Mutating an antibody Fv against a Planctomycetota acylphosphatase

The target was an acylphosphatase from Planctomycetota: MFAVQVRYYGRVQGVGFRATARDTARGFKLGGWVRNEPDGTVLLHAQGPESEVEAFLADLHERMSRFITREERTSVAASDKFSSRFEILR

The starting Fv, with heavy and light chains each numbered sequentially, was: VH: QVQLQQSGPELVKPGASVKMSCKASGYTFKKYAMGWVKQRTGQGLEWIGEIYPGEGITYYNEKFKDKATLTADKSSNTAYMQLSSLTSEDSAVYFCARRDPGDHNAMGYWGQGTTVTVSS VL: DIELTQSPASLSASVGETVTITCRASGNINKFLAWYQQKQGKSPQLLVYKASKLADGVPSRFSGSGSGTQYSLKINSLQPEDFGSYYCQHWFGYDPPTFGGGTKLEIK

Computed backbone of the complex, before any changes:
């Protein structure tokens, strides 16, 4: 199972980022989560078929690019939790 | 360039099973989902399900989960669909179609269809 | 399940006319909508994806638009090869992607 985490920097909190990520994710066969971080960044986890995850990240970037100044992507181990649904975490 | 060649028409009896094929060429077979669509004569389109040949992951429309079984053989670049316990309601044209979540996020390339006729 | 309602179900038009086909979703599908053309006896062909993006090789007289629950396919200056059936399809949510019921476009 392909899995990545992405940390988004910029004006990414308070702009509908998490809701946009959740709604965008529903167009792809993947699971994961997104949350605001105390340092002002947004952290996102996505897992599923590689083609789905890559397409989701590209679509989300296109939608939110004007708020993102930098993103950091890390390969991670897939999780049994959040395997089929994408949720906002608090 | 991208081509999906489906197996020929099938004339089958009620209660039997049929397995049809979809041979892919012109792209990396394991990188894209292969979807399957039903069309009864003069009717619209119904999505049956899809398979990711690289991971072996399948997704089914609940309506078809007990009717259709999707498989793939990476060594021959061929996807298969088996229909079980055939009835007259299964008489239709069945298409395979490649889905690219990236550029298209839709079914961009279609096979020519396999006609299944269920008759007694 | 998200249902797609296409209208009209059938349409007669002349070469050179401009037509619009609509697709209404029972819930927000966030532009995850595609349009296909199917000529009699042939496989469907992708025209538009993500509501408004043209597939490769599709003439610019085709255009898609919409958001939320309301989507349209517009065909400017109809050509003889444009007659056939048109279907919308969504790819949104945890339910299976569904197709609209189709629109048959006939020559007047």
């Amino acid at each position: 199972m392909f899995a990545v985490q992405v940390r988004y920097y910029g004006r990414v909190q308070g702009v509908g980022f998490r809701a946009t990520a959740r709604d965008t994710a529903r167009g792809f066969k993947l699971g994961g989560w997104v949350r605001n971080e105390p340092d002002g960044t947004v952290l996102l986890h996505a897992q599923g078929p590689e083609s789905e995850v890559e397409a989701f990240l590209a679509d989300l970037h296109e939608r939110m690019s004007r708020f993102i100044t930098r993103e950091e992507r890390t390969s991670v181990a897939a999780s049994d939790k959040f395997s089929s649904r994408f949720e906002i975490l608090r | 360039q991208v081509q999906l060649q489906q197996s020929g028409p099938e004339l089958v009896k009620p209660g039997a099973s049929v397995k049809m094929s979809c041979k892919a060429s012109g792209y990396t077979f394991k990188k894209y989902a292969m979807g399957w669509v039903k069309q009864r004569t003069g009717q619209g389109l119904e999505w049956i399900g899809e398979i990711y040949p690289g991971e072996g992951i399948t997704y089914y429309n609940e309506k078809f989960k007990d009717k259709a079984t999707l498989t793939a053989d990476k060594s021959s670049n061929t996807a298969y669909m088996q229909l079980s316990s055939l009835t007259s309601e299964d008489s239709a044209v069945y298409f395979c179609a490649r889905r690219d979540p990236g550029d298209h996020n839709a079914m961009g390339y279609w096979g020519q269809g396999t006609t299944v006729t269920v008759s007694s | 399940d998200i249902e797609l309602t296409q209208s009209p179900a059938s349409l007669s038009a002349s070469v050179g006319e401009t037509v619009t086909i609509t697709c209404r979703a029972s819930g927000n599908i966030n532009k995850f909508l595609a349009w296909y053309q199917q000529k009699q006896g042939k496989s469907p062909q992708l025209l538009v994806y993500k509501a408004s993006k043209l597939a490769d090789g599709v003439p610019s007289r085709f255009s898609g638009s919409g958001s939320g629950t309301q989507y349209s396919l517009k065909i400017n200056s109809l050509q003889p090869e444009d007659f056939g059936s048109y279907y919308c399809q969504h790819w949104f949510g945890y339910d299976p992607p569904t197709f609209g019921g189709g629109t048959k476009l006939e020559i007047k």

All structures and outcomes here came from computation, and none was measured in an experiment.

The first mutant combined heavy P101L, light F32L and light Y94G. Heavy P101 had rested on target S51 and E52, and light F32 on target G27 and F28, while light Y94 lay against target R85 and hydrogen-bonded to the F86 backbone. The set appeared to have no real effect on predicted binding, so the starting design remained the running best. The Fv shifted, the glycine lost the tyrosine's contacts, and a salt bridge from light K50 to target D59 gave way to one from heavy E50 to target K29. The gains and losses may have cancelled.

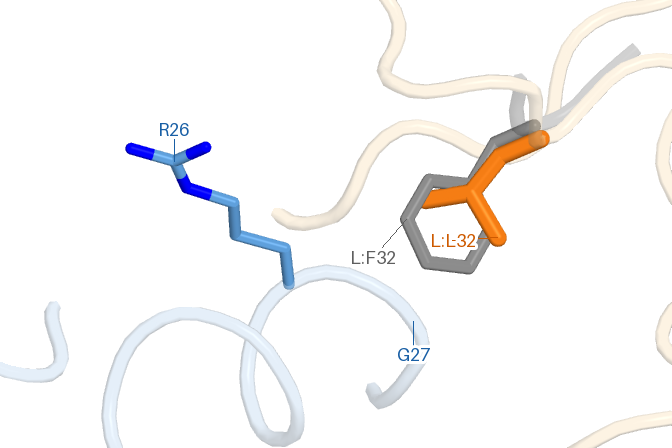
Light F32L near target R26 and G27, with the old binder laid onto the new pose, the old side chain gray, the new one orange and target residues blue. Throughout, dashed lines are the polar contacts of just the one model drawn; some don't hold up in repeat predictions, and the text doesn't count them.

Heavy I57F enlarged a side chain that sat against target P49. In the model, it left the binder no better or worse at binding, and it was not kept. The ring reached target M1 as well as P49, but that extra contact at the chain terminus apparently added little.

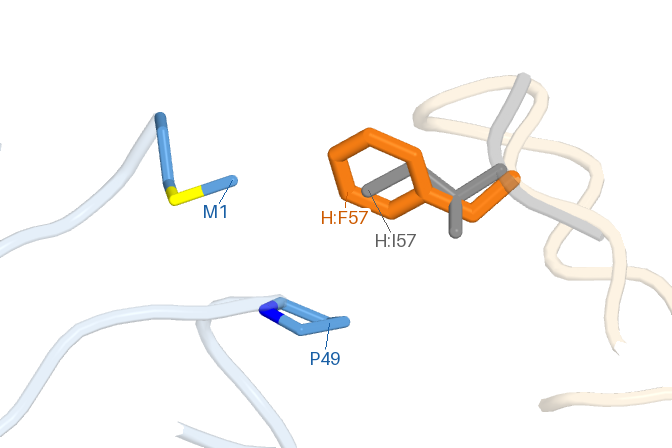
Heavy I57F beside target M1 and P49.

Light F92M and Y94I changed two CDR-L3 aromatics, the first touching target R26 and the second target R85 and F86. My read was a probable large gain in predicted affinity, and this became the running best. The methionine stayed on R26, while in a shifted pose the isoleucine lay against target K29, L30 and S84 and made a backbone hydrogen bond to K29. Heavy E50 and Y52 also closed on K29, the glutamate forming a salt bridge. Better seating around this lysine may explain the gain, though neither mutation was tested alone.

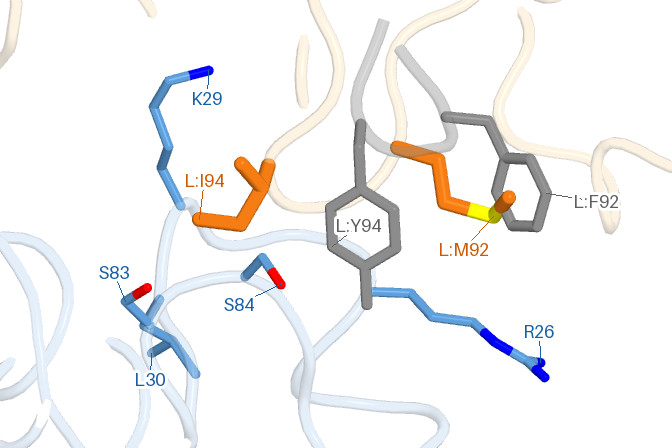
Light Y94I and F92M with target R26, K29, L30 and S84, the old binder laid onto the new pose.

Heavy Y59N replaced a ring that lay across target K29 and P49. Once introduced, it severely impaired predicted binding. The asparagine only grazed K29, and heavy Y52 lost its contact with that lysine too. A broad aromatic face probably suited the proline ring and the lysine's aliphatic stem much better than a short amide did.

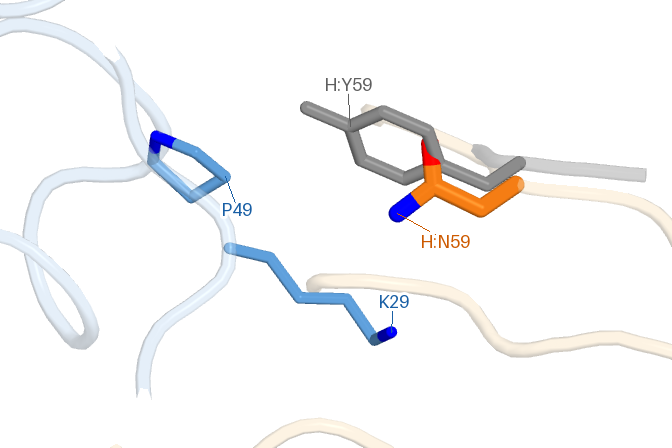
Heavy Y59N with target K29 and P49.

Heavy Y52W, heavy R99E and light D95E came next. Heavy Y52 had touched target K29, P49 and E52, hydrogen-bonding to the last. Heavy R99 had paired with target E52 and bonded to the G27 backbone, and light D95 had just brushed target K29. The mutant was predicted to bind far more loosely than the running best. It had no reliable pose, so I could only suspect repulsion between the new heavy-chain glutamate and target E52.

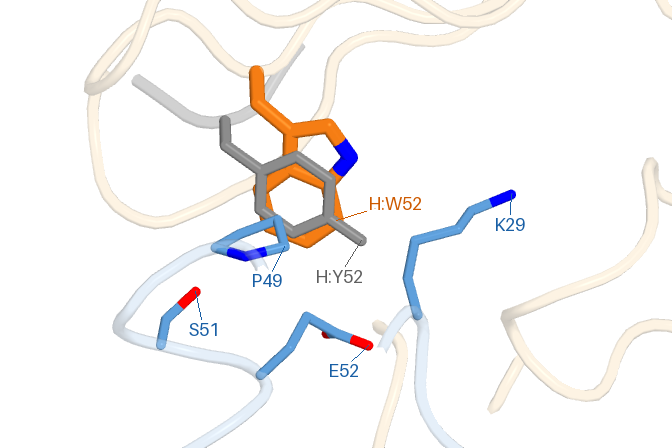
Heavy Y52W with target K29, P49, S51 and E52.

Heavy E50P and light F32L altered, respectively, the salt-bridge partner of target K29 and the ring over target R26 and G27. Computed affinity fell far below that of the running best. The proline made no stable contact, and the leucine hardly reached the target. The backbone bond from heavy G102 to target G27 and the salt bridge from heavy D103 to target R63 also disappeared, suggesting that the disturbance had spread to CDR-H3.

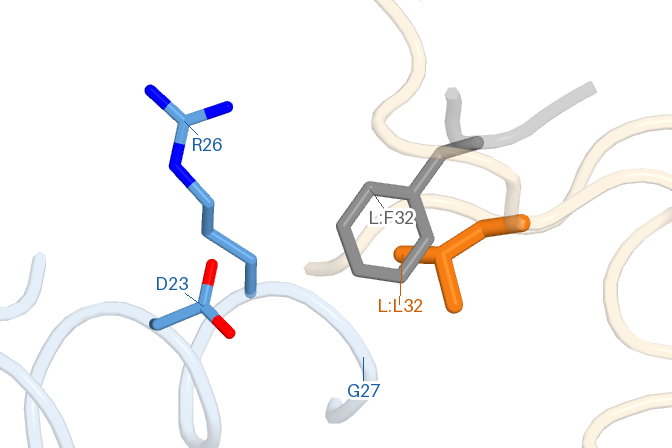
Light F32L beside target D23, R26 and G27.

Another mutant joined heavy G102R to light G93D and I94H. The heavy and light glycines had made backbone hydrogen bonds with target G27 and R26, respectively, and the isoleucine had touched target K29, L30 and S84. Together the mutations appeared to impair modelled binding. The aspartate gained a salt bridge to R26 and the histidine kept the isoleucine's neighbours, but the arginine lost the G27 bond and heavy D103 parted from target R63. The CDR-H3 losses plausibly outweighed the new charge pair.

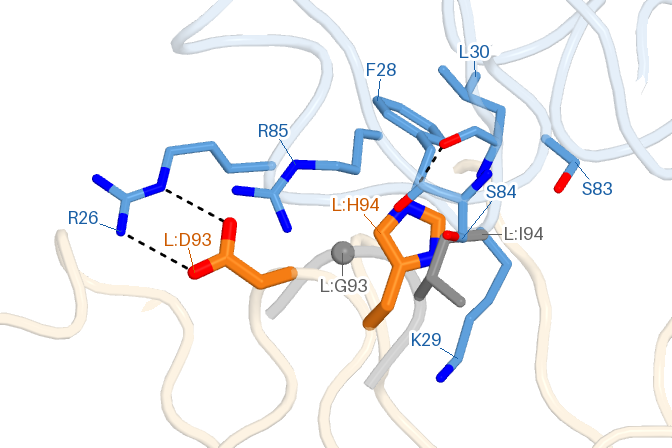
Light I94H and G93D among target R26, K29, L30 and S84.

Heavy Y52T, heavy N105Y and light G93Y changed, in turn, the ring on target K29, P49 and E52, an asparagine against target G27, and the glycine bonded to target R26. In the model, they left the binder much worse at binding. No dependable pose emerged, so there were no contacts to explain why.

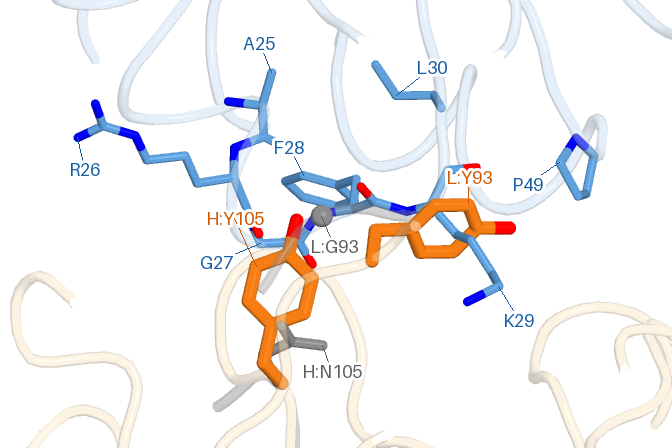
Light G93Y and heavy N105Y near target R26, G27, F28 and K29, the mutant laid onto the earlier pose.

Heavy Y52R, E55Y and I57P all fell in CDR-H2, where each original residue touched target P49 and the glutamate also bonded to the backbone of target E50. I read the prediction as a large loss in affinity. The Fv could not be placed with confidence, perhaps because so much of the surface cradling P49 had changed at once.

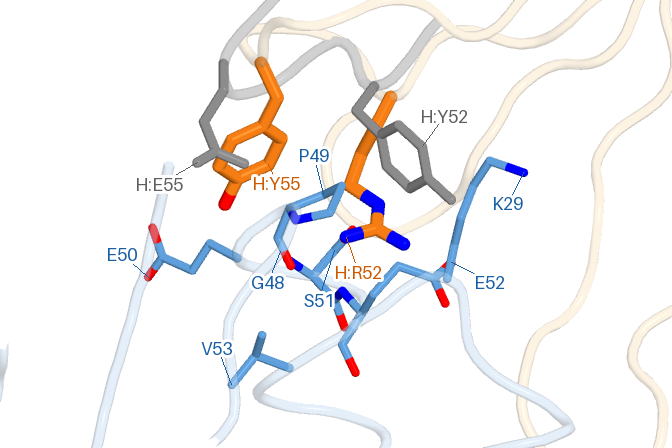
Heavy Y52R and E55Y near target K29, P49, E50 and E52, the mutant laid onto the earlier pose.

Light F32E put an acid in place of the ring covering target R26 and G27. In this binder, it greatly weakened predicted binding. The glutamate made no salt bridge with R26 and scarcely met G27, while heavy P101, G102 and D103 lost their respective holds on target F28, G27 and R63. In this pose, the ring probably helped seat CDR-H3 as well as covering the target helix.

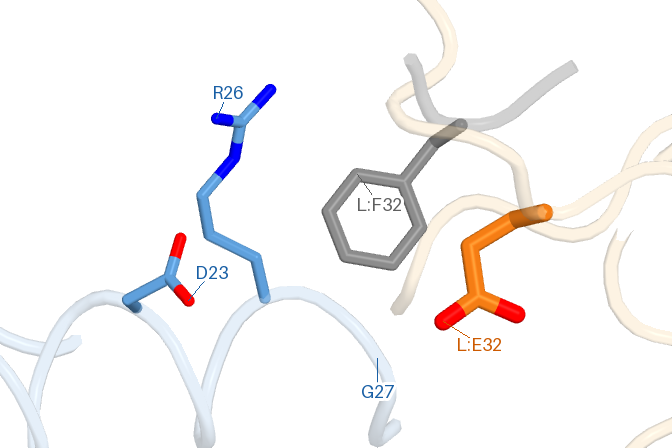
Light F32E with target D23, R26 and G27.

Heavy Y52T, Y59S and D103Y replaced both tyrosines on target K29 and P49, along with the aspartate paired with target R63. The computed binding was far looser than for the running best. With no trustworthy pose, I could not divide the blame, although the result agreed with the earlier cost of removing heavy Y59 alone.

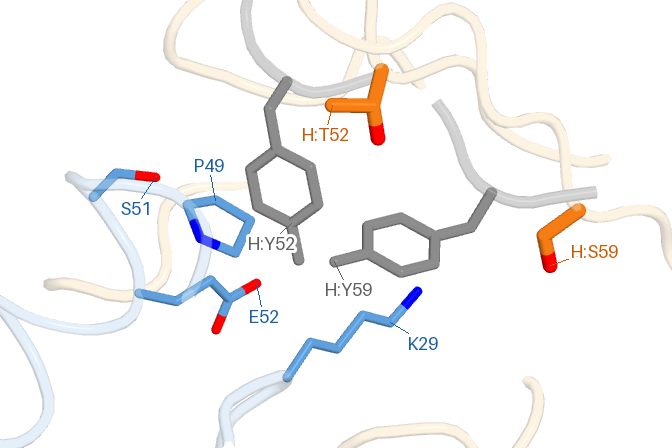
Heavy Y52T and Y59S with target K29, P49 and E52.

Light G93R added a long side chain where glycine had offered only a backbone bond to target R26. Predicted affinity fell relative to the running best. The arginine kept that bond, lay against target R26 and F28, and hydrogen-bonded to the L30 and S84 backbones. However, heavy G102 lost target G27 and heavy Y52 lost target K29, so the local gains seemed to come at the heavy chain's expense.

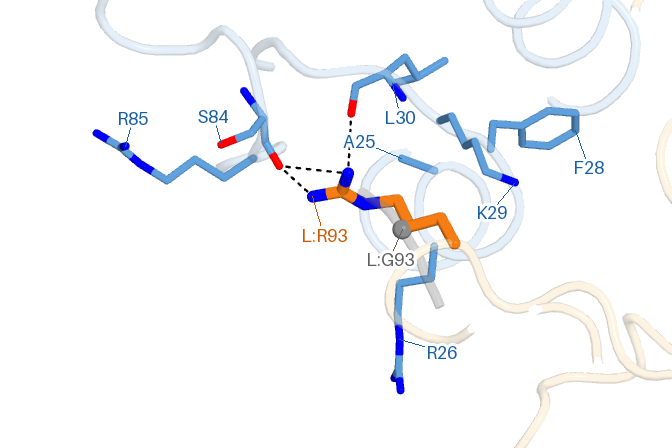
Light G93R among target R26, F28, L30 and S84.

Light W91I trimmed a tryptophan that by now only skimmed target K29. It appeared to improve predicted binding and joined light F92M and Y94I in the running best. The isoleucine had no lasting target contact. Heavy N105 gained a hydrogen bond to the target G27 backbone, and light I94 lost its bond to K29. Since that N105 bond had also appeared in poorer mutants, the contacts did not really explain the gain.

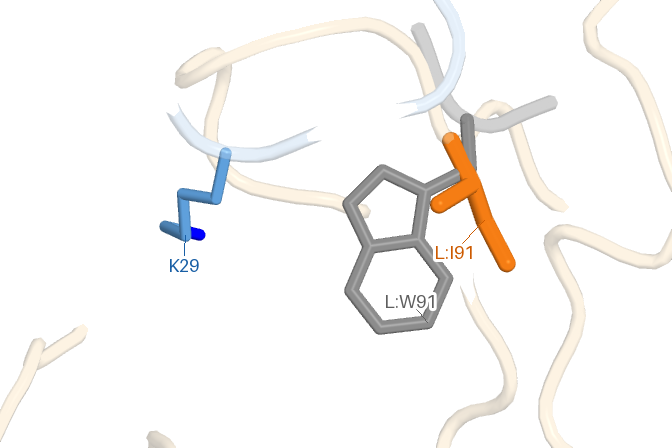
Light W91I near target K29.

Heavy E55D was then paired with heavy A106R. The glutamate had touched target P49 and E50, bonding to the latter's backbone while close to its negative charge, and the alanine had no stable contact. In the model, binding was neither better nor worse, and the pair was set aside. The aspartate kept the backbone bond with less packing, and the arginine did not engage the target. That bond may have mattered more than the length of the acid.

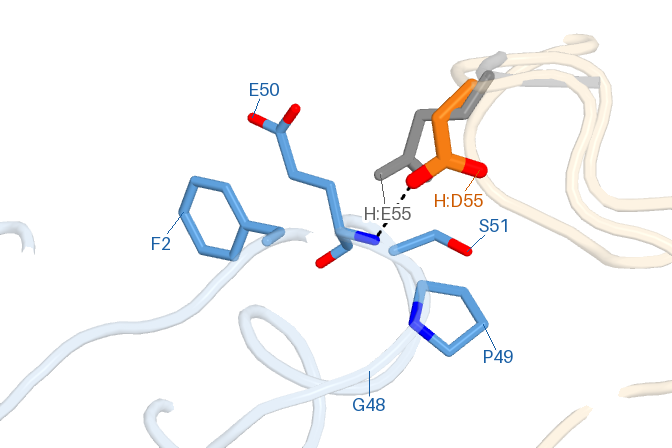
Heavy E55D beside target G48, P49, E50 and S51.

Heavy D103E lengthened the acid paired with target R63 by one methylene. My read was a probable large loss in computed affinity. The glutamate failed to hold R63, and neighbouring heavy P101 and G102 came away from target F28 and G27. Charge alone was evidently insufficient, and the loop probably depended on the aspartate's shorter geometry.

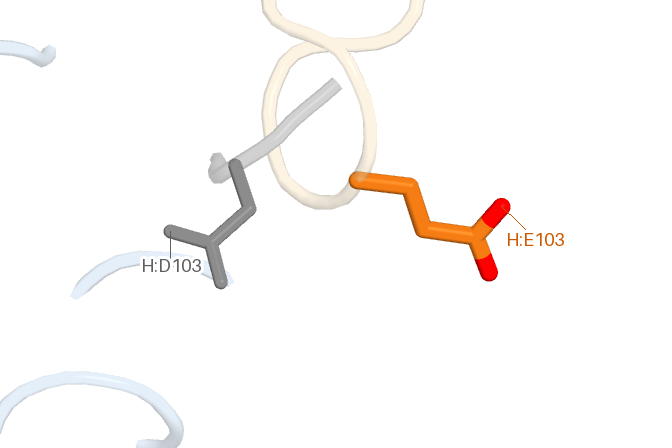
Heavy D103E, the old binder laid onto the new pose, with no target residue close enough to draw.

Heavy R99S removed the arginine that formed a salt bridge with target E52. On its own, it sharply impaired predicted binding. The model found no convincing pose, as had happened with the mutant containing heavy R99E, which suggested that this charge pair anchored the Fv.

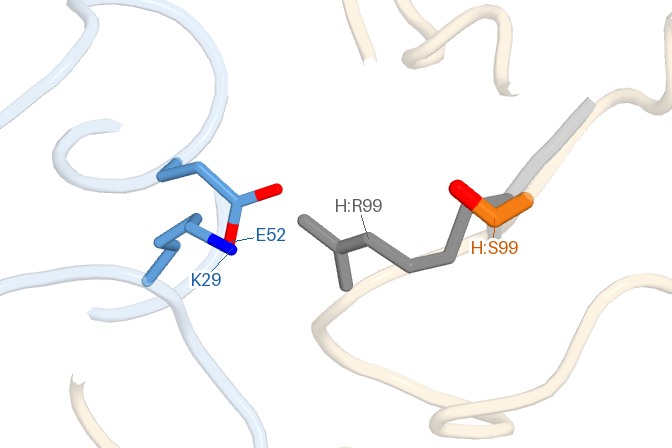
Heavy R99S with target K29 and E52, the mutant laid onto the earlier pose.

Heavy E55D returned alongside light N30F and I94G. The glutamate had lain against target P49 and E50, the asparagine against target R26, and the isoleucine against target K29 and S84. This mutant was predicted to bind more tightly than the running best and replaced it. The aspartate retained the backbone bond to target E50, the phenylalanine rested on R26, and the glycine made only glancing contact. Heavy I57 reached target M1, although heavy E50 lost its salt bridge to target K29 and heavy Y52 its hydrogen bond to target E52. An aromatic face against the arginine was a plausible source of the gain, but no mutant isolated it.

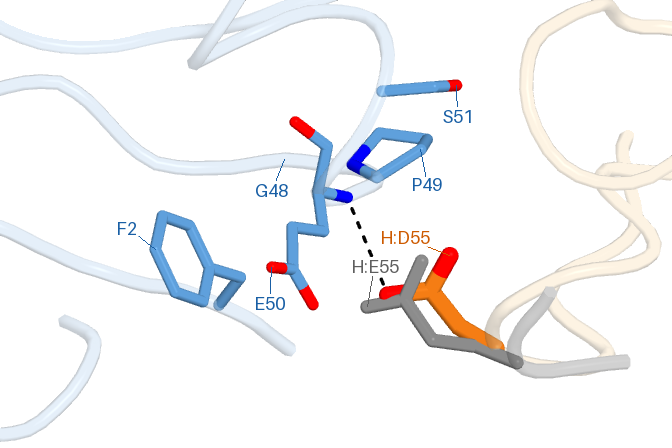
Heavy E55D with target F2, P49 and E50.

Heavy G102Y and light F30D replaced the glycine bonded to the target G27 backbone and the ring on target R26. Modelled affinity fell steeply from that of the running best. The pose shifted, with the tyrosine against target S51, E54 and A55 and the aspartate in a salt bridge with R26. As in the mutant containing heavy G102R, both the G27 bond and the pairing of heavy D103 with target R63 were lost, and the new contacts apparently could not compensate.

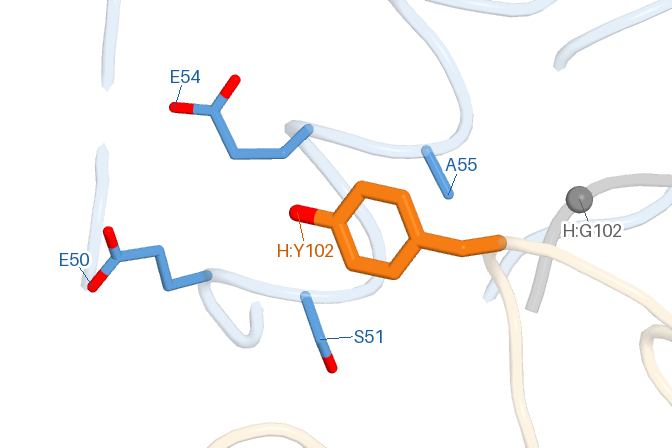
Heavy G102Y near target S51, E54 and A55, the old binder laid onto the new pose.

The best design overall carried heavy E55D and light N30F, W91I, F92M and Y94G, and was predicted to bind far better than the start, in a confidently modelled pose: VH: QVQLQQSGPELVKPGASVKMSCKASGYTFKKYAMGWVKQRTGQGLEWIGEIYPGDGITYYNEKFKDKATLTADKSSNTAYMQLSSLTSEDSAVYFCARRDPGDHNAMGYWGQGTTVTVSS VL: DIELTQSPASLSASVGETVTITCRASGNIFKFLAWYQQKQGKSPQLLVYKASKLADGVPSRFSGSGSGTQYSLKINSLQPEDFGSYYCQHIMGGDPPTFGGGTKLEIK

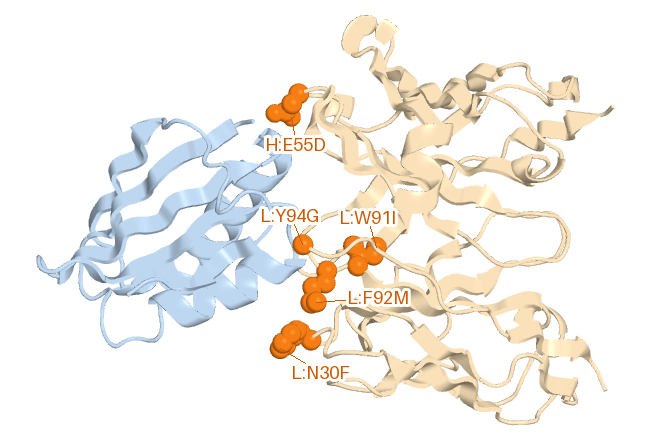
The whole final complex, with the target pale blue, the binder pale orange and side chains that differ from the start as orange spheres.

The predictions favored a binder that gripped target R26 to K29 and P49 to E52, with a further hold on R63. They preferred tyrosines at heavy 52 and 59 over target K29 and P49, flanked by an acid at heavy 55 bonding to the target backbone and a hydrophobic residue at heavy 57. In CDR-H3 they favored arginine at heavy 99 for target E52, glycine at heavy 102 for the target G27 backbone, and aspartate at heavy 103 for target R63. Around target R26, the best arrangement had phenylalanines at light 30 and 32, methionine at light 92 and glycine at light 93, while light 91 and 94 did not need large rings. The predictions argued against swapping the central aromatics for small or charged residues, lengthening heavy D103, or adding side chains at heavy G102 or light G93. New contacts, even salt bridges to target R26, never made up for unseating CDR-H3.